Designing a minibinder against a STAS-domain protein from Planctomycetaceae

The target is a sulfate transporter/antisigma-factor antagonist STAS protein from Planctomycetaceae, and the sequence used here may be a single domain of it. The binder is a minibinder of 64 residues. Everything said below about structure and binding is inferred by computation; none of it has been observed in an experiment.

Target sequence: MIQTSYETEVEADTIVVGFREISRFYCDGLGQELQAELEREEFARCKHILVDCEQLHYANSQFVEVLLRLSRLCEEKEGRFALCCLQDFLQQVFQVTRLESRWPVYASRDAALTELNGS

Starting design: SNYFFYELAALMSPEMRKEYLKELREVYKEAEEKGMSEEELEEAILELMDKWFFKVVEELKKQQ

This is the structural model for those sequences.
């Protein structure tokens, strides 16, 4: 079994999820694992999610399914979902599939956090 | 499941869809011939979906 590596951290009301491209072939079950992680007490107050893609140079359709799951989680909490630091391949995918219209994409983590935390 | 792939699959040309379905049938045929485990078959299908995800992305890039 090959697993994708991710890290989570809190910045004010935002959970930042960073992915590393260790296993580009395994996204099955990742959404469930991540949802369970984000339901832990340390994340209970946070309603926003930011996906930091700085370390992510490949993705597939199952990764986009993970993004859809995270965005739904934000909607349930009346929070906002965004991405930042898209690398070349993901920028092209988002552009041609119109995912840029679905979710805000920021050039930097700091720009994203400023907007998500809103104050 | 992989709902986003199926959204993109709806954008396939009739020719692309025909070829995708042919390759999908070949994956199932090979799985039966080789006695592949359920895990092995799932991985082959995911690799095929990744291949076609990229092909659809490339086709959409040409339409810009």
């Amino acid at each position: 079994m090959i697993q994708t590596s991710y890290e989570t951290e809190v910045e004010a009301d935002t959970i930042v999820v960073g992915f590393r491209e260790i296993s580009r072939f395994y996204c099955d079950g990742l959404g469930q694992e991540l949802q369970a992680e984000l339901e832990r007490e340390e994340f209970a107050r946070c309603k926003h999610i930011l996906v930091d893609c700085e370390q992510l140079h490949y993705a597939n359709s199952q990764f986009v399914e993970v993004l859809l799951r995270l965005s739904r989680l934000c909607e349930e909490k009346e929070g906002r979902f965004a991405l930042c630091c898209l690398q070349d391949f993901l920028q092209q995918v988002f552009q041609v599939t119109r995912l840029e219209s679905r979710w805000p994409v920021y050039a930097s983590r700091d720009a994203a956090l400023t907007e998500l935390n809103g104050s | 499941s992989n709902y986003f792939f199926y959204e993109l699959a709806a954008l396939m040309s009739p020719e692309m869809r025909k070829e995708y379905l042919k390759e999908l049938r070949e994956v199932y045929k090979e799985a039966e011939e080789k006695g592949m485990s359920e895990e092995e078959l799932e991985e082959a299908i995911l690799e095929l979906m990744d291949k076609w995800f990229f092909k659809v992305v490339e086709e959409l890039k040409k339409q810009q």

The starting design is modelled with two of its helices, the first and the third, against the target. From helix 1, the binder's Phe4 sits against the target's Ser61, Val64, Thr97 and Leu99, and the binder's Glu7 forms a salt bridge with the target's Arg102. From helix 3, Asp50 hydrogen-bonds to the target's Asn60, Phe53 covers Asn60 and Ser61, and Phe54 meets Phe89. Near the binder's C-terminus, Leu60, Lys61 and Gln64 gather around the target's Val96. Each step below makes one or more mutations in the best design so far, which we call the parent sequence.

Step 1 makes a single mutation, E7F, in helix 1. In the parent sequence, Glu7 holds its salt bridge with the target's Arg102. The annotation for E7F is: predicted to be strongly affinity-enhancing. The mutation is kept, and the design carrying it becomes the parent sequence. Phe7 gives up the salt bridge and lies instead against the target's Val64, Leu68 and Leu99. The likely reason is that an aromatic ring suits this greasy patch better than a charged side chain does. Nearby, the binder's Tyr3 now rests on Arg72 and Phe4 reaches Leu68.

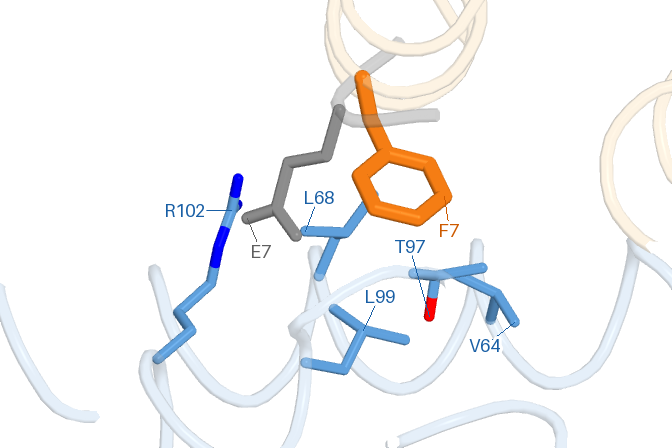
Close-up of E7F, with the old binder laid onto the new pose; the old side chain is gray, the new one orange, and the target residues Val64, Leu68, Thr97, Leu99 and Arg102 are blue. Here and below, any dashes link polar atoms that lie close in one sampled model; the description keeps to bonds found in a majority of the models.

Step 2 combines three mutations in helix 3: L46N, D50N and F54Q. Leu46 lies against the target's Tyr26 and Cys27, Asp50 hydrogen-bonds to Ser61 and touches Asn60, and Phe54 covers Tyr58 and Asn60. In the predictions, the triple variant behaves as a badly compromised binder, so the parent sequence stays as it was. Asn50 keeps its hydrogen bonds to Ser61, but Asn46 makes only slight contact with the target and Gln54 makes no lasting contact at all. Losing the aromatic ring at position 54 may be costly, though this step cannot separate the three mutations.

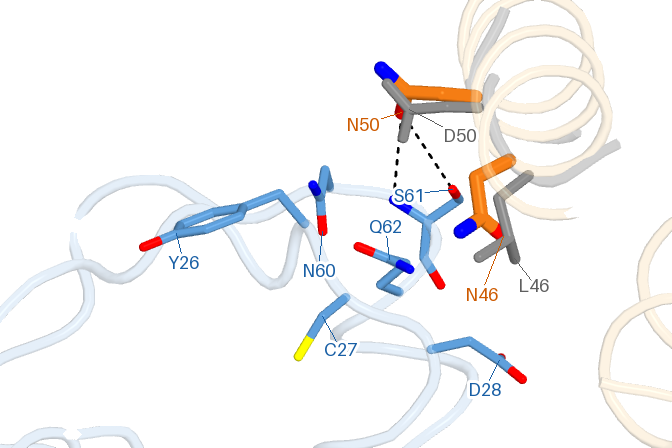
Close-up of D50N and L46N, with the target residues Tyr26, Cys27, Asp28, Asn60, Ser61 and Gln62.

Step 3 combines S1Y at the N-terminus with F54Y and V57W in helix 3. Ser1 hydrogen-bonds to the target's Glu65, Phe54 covers Tyr58 and Asn60, and Val57 lightly grazes Val93, Val96 and Thr97. Adding these three mutations should, by prediction, make binding much weaker, and the parent sequence is unchanged. The model no longer places the binder reliably, so there are no new contacts to interpret. Tryptophan is much larger than valine and may not fit at position 57, but any of the three could be responsible.

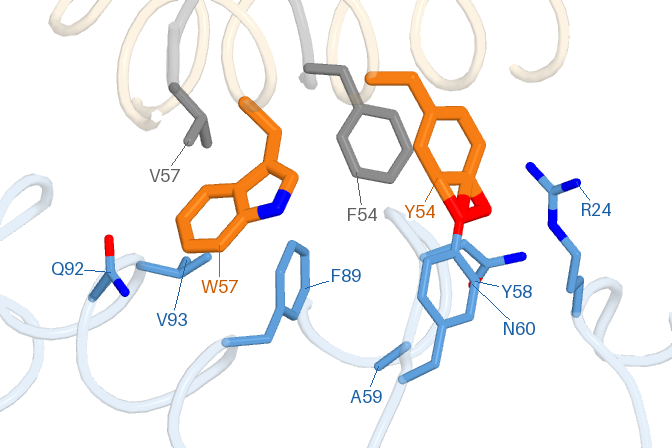
Close-up of F54Y and V57W, with the target residues Arg24, Tyr58, Ala59, Asn60, Phe89, Gln92 and Val93.

Step 4 combines Y3R in helix 1 with D50T and K61H in helix 3. Tyr3 stacks on the target's Arg72 and hydrogen-bonds to it, Asp50 hydrogen-bonds to Ser61, and Lys61 both touches and hydrogen-bonds to Gln92. The annotation for this trio is: predicted to be strongly affinity-reducing. The parent sequence carries on without it. The modelled position is again too uncertain for contacts to be read. One plausible contributor is Arg3, which brings a positive charge towards the target's positive Arg72.

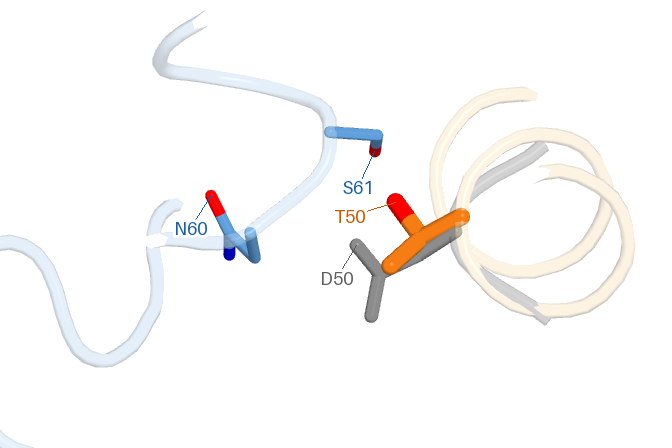
Close-up of D50T laid onto the earlier design's pose, with the target residues Asn60 and Ser61.

Step 5 combines four mutations: Y3E in helix 1, and E43R, E47R and K61I in helix 3. Tyr3 and Lys61 have the contacts just described, with Arg72 and Gln92, while Glu43 and Glu47 have no steady contact with the target. The variant behaves, in the predictions, as an improved binder, and all four mutations pass into the parent sequence. Glu3 now forms salt bridges with the target's Arg72 and Arg102 and rests on Leu68. Ile61 lies against Gln92 and Val96, Arg43 comes only loosely near Asp28, and Arg47 touches nothing. Opposite charges at position 3 probably help, but the four mutations share the credit.

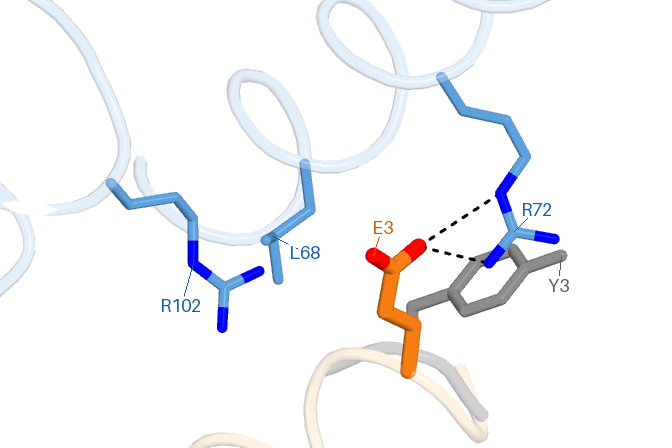
Close-up of Y3E, with the target residues Leu68, Arg72 and Arg102.

Step 6 combines E3R in helix 1 with L46R, D50E and F53L in helix 3. Glu3 holds the two salt bridges, Leu46 has slight contact with the target's Asp28, Gln62 and Glu65, Asp50 hydrogen-bonds to Ser61, and Phe53 covers Asn60, Ser61 and Val64. Adding all four should make binding much weaker, according to the predictions, and the parent sequence is retained. The model finds no dependable placement for the variant. Arg3 would set like charges against Arg72 and Arg102, a likely part of the problem, though not one isolated here.

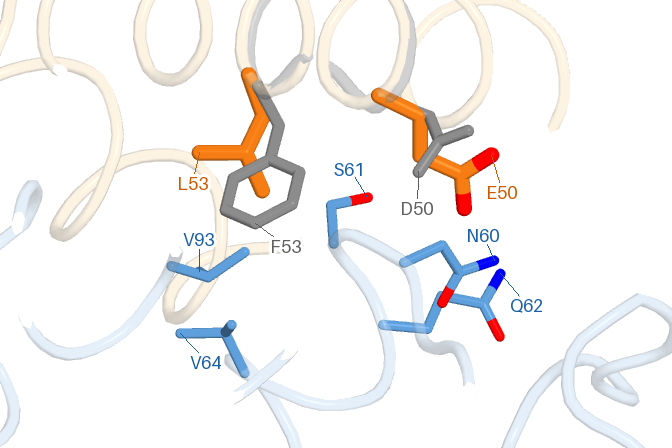
Close-up of F53L and D50E laid onto the earlier design's pose, with the target residues Asn60, Ser61, Gln62, Val64 and Val93.

Step 7 combines F4W in helix 1, L46V and I61L in helix 3, and Q64R at the C-terminus. Phe4 covers the target's Ser61, Val64, Glu65 and Leu68, Leu46 has its slight contacts, Ile61 meets Gln92 and Val96, and Gln64 rests on Val96. The annotation for the set is: predicted to be strongly affinity-reducing. None of it is carried forward. Trp4 touches the same four residues as Phe4, Val46 meets Gln62, and Leu61 and Arg64 both stay on Val96. Phe7 loses Thr97. These modest changes do not explain so large a drop.

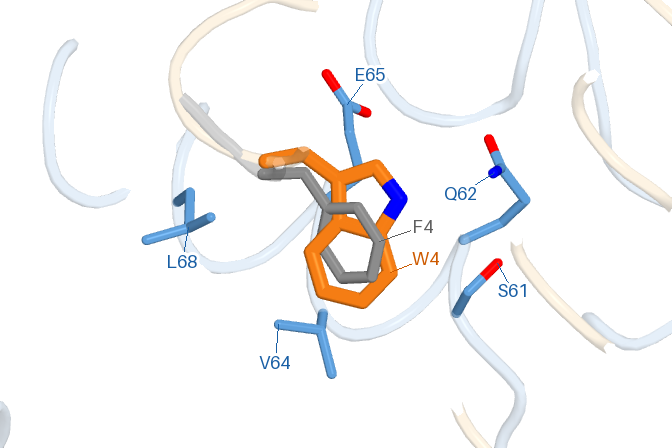
Close-up of F4W, with the target residues Ser61, Gln62, Val64, Glu65 and Leu68.

Step 8 makes the single mutation F4L in helix 1, at the same Phe4 with the same four target neighbours. The variant behaves as a binder predicted to be equivalent to the parent sequence, which stays in place. Leu4 still lies against Ser61 and Val64 but no longer reaches Glu65 or Leu68. Leucine is also greasy, which may be enough at this position.

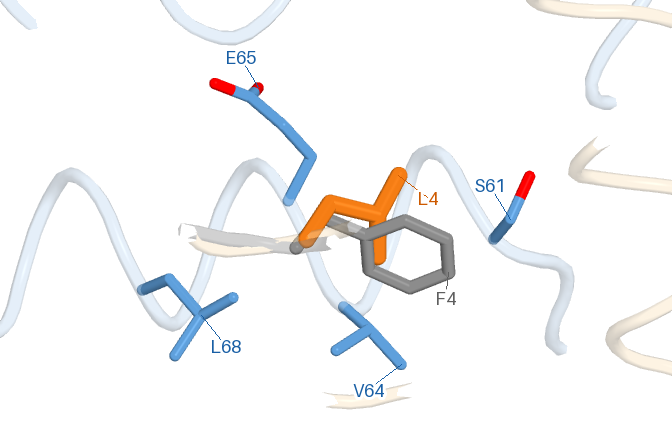
Close-up of F4L, with the target residues Ser61, Val64, Glu65 and Leu68.

Step 9 makes the single mutation D50N in helix 3. Asp50 lies on the target's Ser61 and hydrogen-bonds both to that residue and to its backbone. Adding D50N should make binding no different, by prediction, so the parent sequence keeps its aspartate. Asn50 reproduces every one of these contacts. Asparagine is polar and nearly the same size as aspartate, so the negative charge itself seems to matter little here.

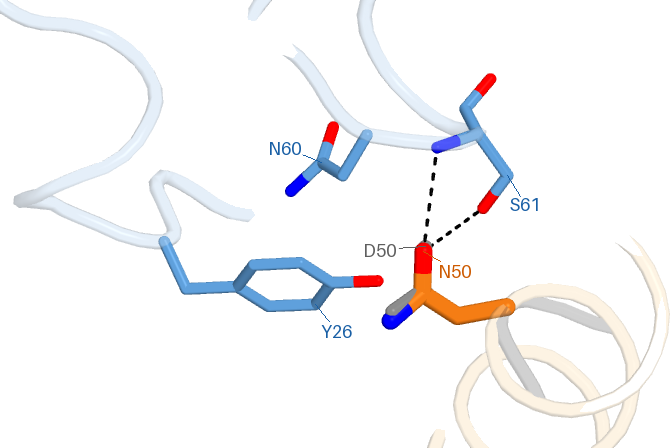
Close-up of D50N, with the target residues Tyr26, Asn60 and Ser61.

Step 10 combines L46N, D50N and K62A, all in helix 3. Leu46 has only slight contact with the target's Asp28, Gln62 and Glu65, Asp50 is bonded to Ser61, and Lys62 has no steady contact. The annotation for the trio is: predicted to be affinity-neutral. The parent sequence is kept. Asn46 still makes only passing contact, now with Ser61 and Gln62, while Asn50 keeps its bonds and adds one from its own backbone to Ser61. Position 62 is idle before and after, in keeping with the flat result.

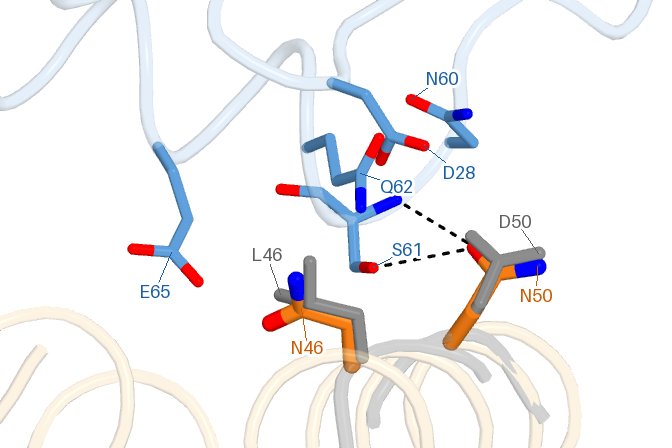
Close-up of D50N and L46N, with the target residues Asp28, Asn60, Ser61, Gln62 and Glu65.

Step 11 combines L11H in helix 1, D50T and F53K in helix 3, and Q64I at the C-terminus. Leu11 rests on the target's Thr97, Asp50 is bonded to Ser61, Phe53 covers Asn60, Ser61 and Val64, and Gln64 sits on Val96. In the predictions this variant behaves as a severely compromised binder, and the parent sequence stands. Its position on the target cannot be modelled with confidence. Lys53 would put a charge beside greasy Val64, which may contribute, but four mutations are tangled together.

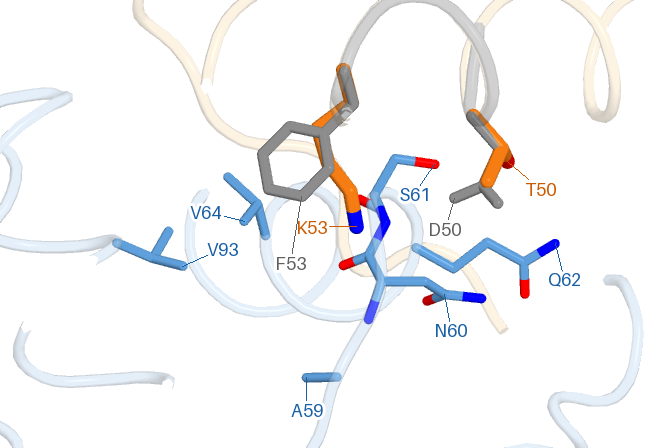
Close-up of F53K and D50T laid onto the earlier design's pose, with the target residues Ala59, Asn60, Ser61, Gln62, Val64 and Val93.

Step 12 combines S1H at the N-terminus, F7Y in helix 1, and F53L and I61T in helix 3. Ser1 bonds through its backbone to the target's Glu65, Phe7 covers Val64, Thr97 and Leu99, Phe53 covers Asn60, Ser61 and Val64, and Ile61 meets Gln92 and Val96. Adding the four should make binding much weaker, the predictions say, and the parent sequence remains. His1 loses its hold. Tyr7 hydrogen-bonds to the backbone of Thr97 and keeps Leu99 but not Val64, Leu53 keeps only Asn60, and Thr61 swaps its greasy contacts for a hydrogen bond to Gln92. The shared loss of greasy contact, Val64 above all, is a reasonable suspect.

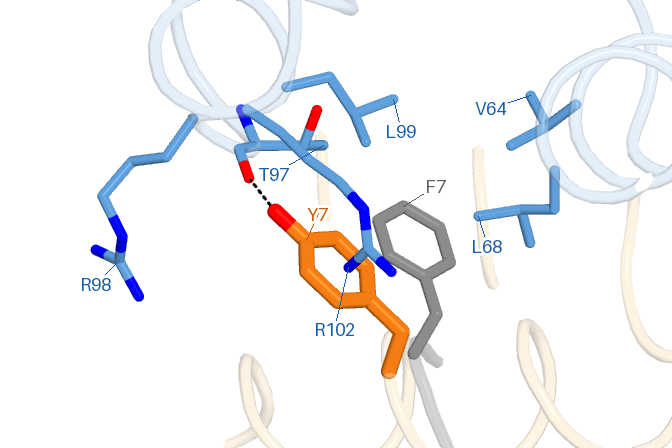
Close-up of F7Y, with the target residues Val64, Leu68, Thr97, Arg98, Leu99 and Arg102.

Step 13 combines F4L and F7L in helix 1 with R43M and F53L in helix 3. The three phenylalanines have the contacts already described, all including the target's Val64, and Arg43 lies loosely near Asp28. The annotation for the set is: predicted to be strongly affinity-reducing. The parent sequence goes on unaltered. No trustworthy arrangement emerges from the model. Since F4L alone is predicted to be harmless, the other three mutations, or the combination, are more likely to blame; three aromatic rings are lost at once.

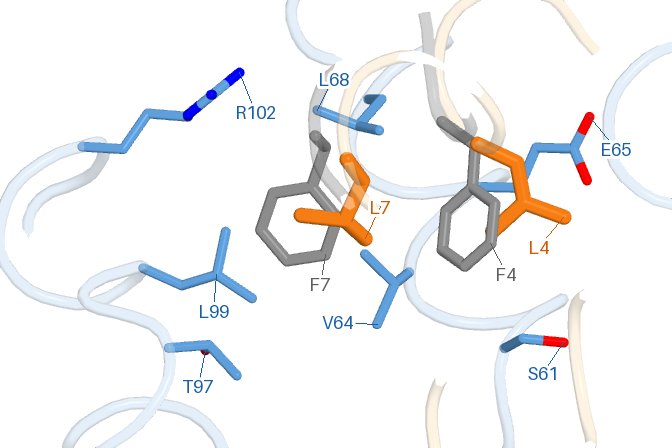
Close-up of F4L and F7L laid onto the earlier design's pose, with the target residues Ser61, Val64, Glu65, Leu68, Thr97, Leu99 and Arg102.

Step 14 combines F7A and L11V in helix 1 with L60F in helix 3. Phe7 covers the target's Val64, Thr97 and Leu99, Leu11 rests on Thr97, and Leu60 touches Val96 and Thr97. The variant behaves, by prediction, as a heavily compromised binder, and the parent sequence is kept. Its placement is too unsure to give contacts. Alanine is far smaller than phenylalanine and probably leaves the patch around Val64 poorly covered, though the other two mutations may also matter.

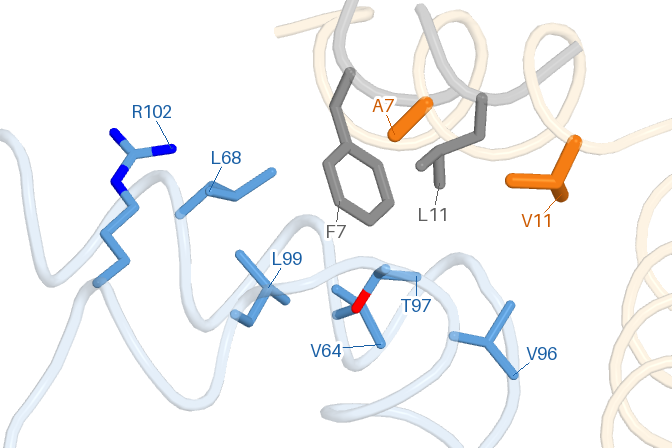
Close-up of F7A and L11V, with the target residues Val64, Leu68, Val96, Thr97, Leu99 and Arg102.

Step 15 combines L46N, M49D and D50N in helix 3. Leu46 and Met49 have only slight contacts, the latter with the target's Ser61, and Asp50 has its bonds to Ser61. Adding the three should make binding tighter, by prediction, and the variant becomes the parent sequence. Asn46 now hydrogen-bonds to Tyr26 and lies against it, Asp49 still only grazes Ser61, and Asn50 keeps its bonds and adds one from its backbone. The polar contact with Tyr26 may help. L46N and D50N gave no gain alongside K62A, so M49D may matter too, though its contacts do not show how.

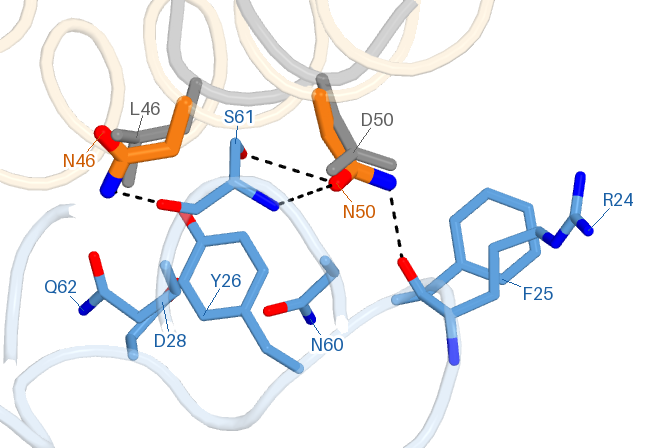
Close-up of D50N and L46N, with the target residues Arg24, Phe25, Tyr26, Asp28, Asn60, Ser61 and Gln62.

Step 16 combines N46L, F54N, V57D and I61V, all in helix 3. Asn46 holds the target's Tyr26, Phe54 covers Tyr58 and Asn60, Val57 lies on Val93, and Ile61 meets Gln92 and Val96. The annotation for the four is: predicted to be strongly affinity-reducing. They are dropped. The model cannot settle where the variant sits. Asp57 would place a charge against greasy Val93, a likely but unproven contributor.

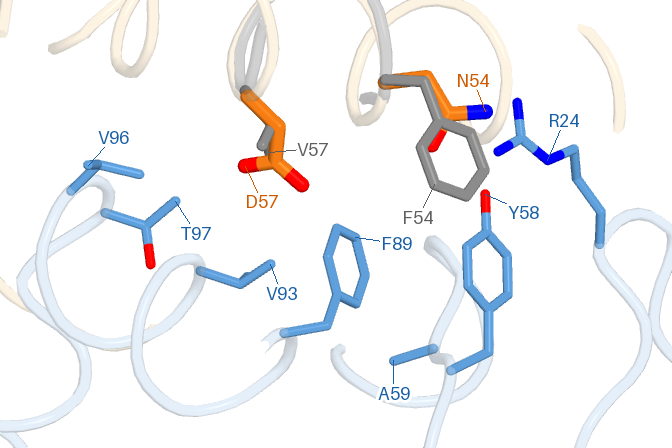
Close-up of F54N and V57D laid onto the earlier design's pose, with the target residues Arg24, Tyr58, Ala59, Phe89, Val93, Val96 and Thr97.

Step 17 combines E3M and F7Y in helix 1 with F54D and V57A in helix 3. Glu3 bridges the target's Arg72 and Arg102, Phe7 covers Val64, Thr97 and Leu99, and Phe54 and Val57 have the contacts given in the previous step. In the predictions the variant behaves as a gravely compromised binder, so the parent sequence holds. Once more, no contacts can be read with confidence. Met3 cannot supply the negative charge that faces the two arginines, which may be part of the loss.

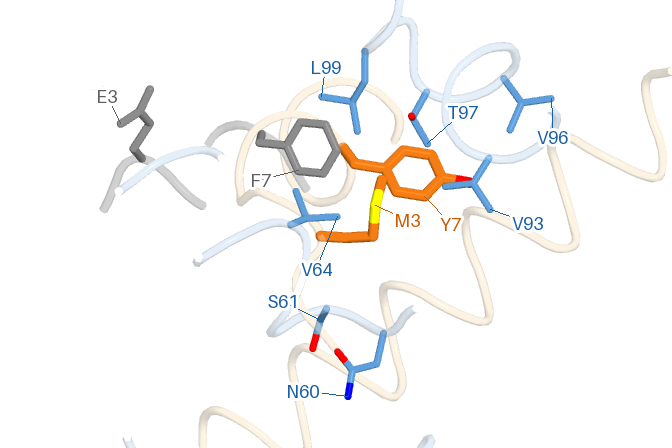
Close-up of F7Y and E3M laid onto the earlier design's pose, with the target residues Asn60, Ser61, Val64, Val93, Val96, Thr97 and Leu99.

Step 18 makes the single mutation F4Q in helix 1. Phe4 covers the target's Ser61, Val64, Glu65 and Leu68. Adding F4Q should make binding much weaker, by prediction, and the parent sequence is left as it was. Gln4 hydrogen-bonds to Ser61 and to its backbone and still touches Glu65, but it loses Val64 and Leu68. New hydrogen bonds apparently do not repay the loss of a greasy side chain here. Elsewhere, Ser1 lets go of Glu65 and Phe7 of Thr97.

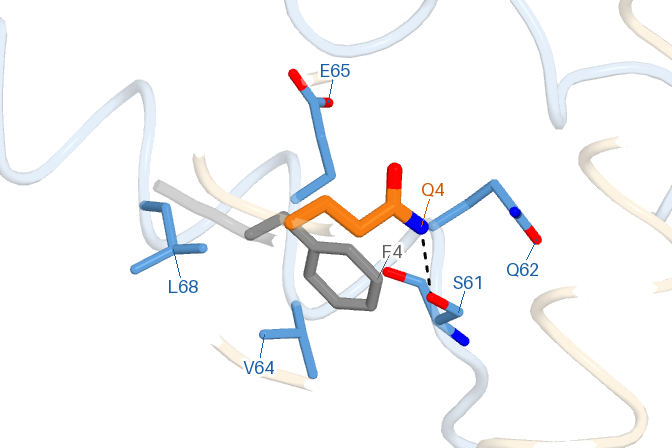
Close-up of F4Q, with the target residues Ser61, Gln62, Val64, Glu65 and Leu68.

The best design overall is therefore the one from step 15, predicted to bind far better than the starting design.

Final design: SNEFFYFLAALMSPEMRKEYLKELREVYKEAEEKGMSEEELERAINRLDNKWFFKVVEELIKQQ

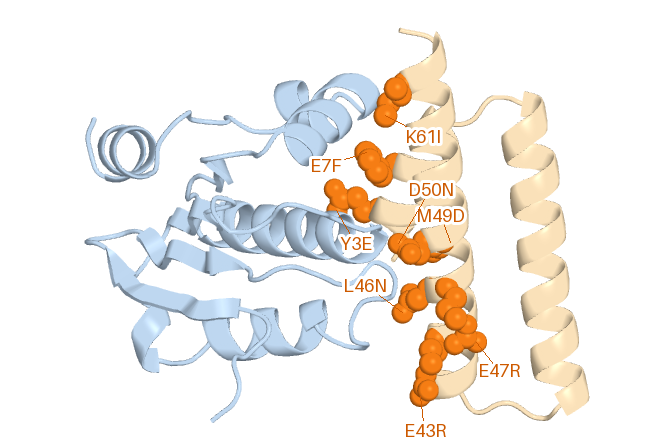
The whole final complex, with the target pale blue, the binder pale orange, and the side chains that differ from the starting design shown as orange spheres.

What does this target want from a binder? The predictions favor a greasy core from helix 1, set against the target's Val64, Leu68, Thr97 and Leu99. Position 7 is the clearest case: phenylalanine is strongly preferred to glutamate, and tyrosine, leucine and alanine appear only in combinations that fail. Position 4 needs a greasy side chain; phenylalanine and leucine serve about equally well, while glutamine does badly. Tryptophan there remains uncertain, having been tried only in company.

Beside this core, the predictions favor a negative charge at position 3, facing the target's Arg72 and Arg102. Glutamate arrived as part of a group, but both groups with arginine there, and the one with methionine, fare far worse.

On helix 3, position 50 wants a polar side chain that can hydrogen-bond to Ser61, and aspartate and asparagine are interchangeable. Asparagine at position 46 can reach Tyr26, though its benefit seems to depend on its companions. Arg43 forms a salt bridge with Asp28 in the final model, a sensible pairing that was never tested alone.

Phe53, Phe54, Val57, Leu60 and Ile61 continue the largely greasy surface over Asn60, Tyr58, Val93, Val96 and Gln92. Every replacement tried at these five positions in the designs that carried them came in a group that was predicted to fail, so keeping them is the cautious choice, not a proven rule. What the predictions most advise against is a positive charge near Arg72 and Arg102, and polar side chains in place of the greasy ones facing Val64 and Leu68.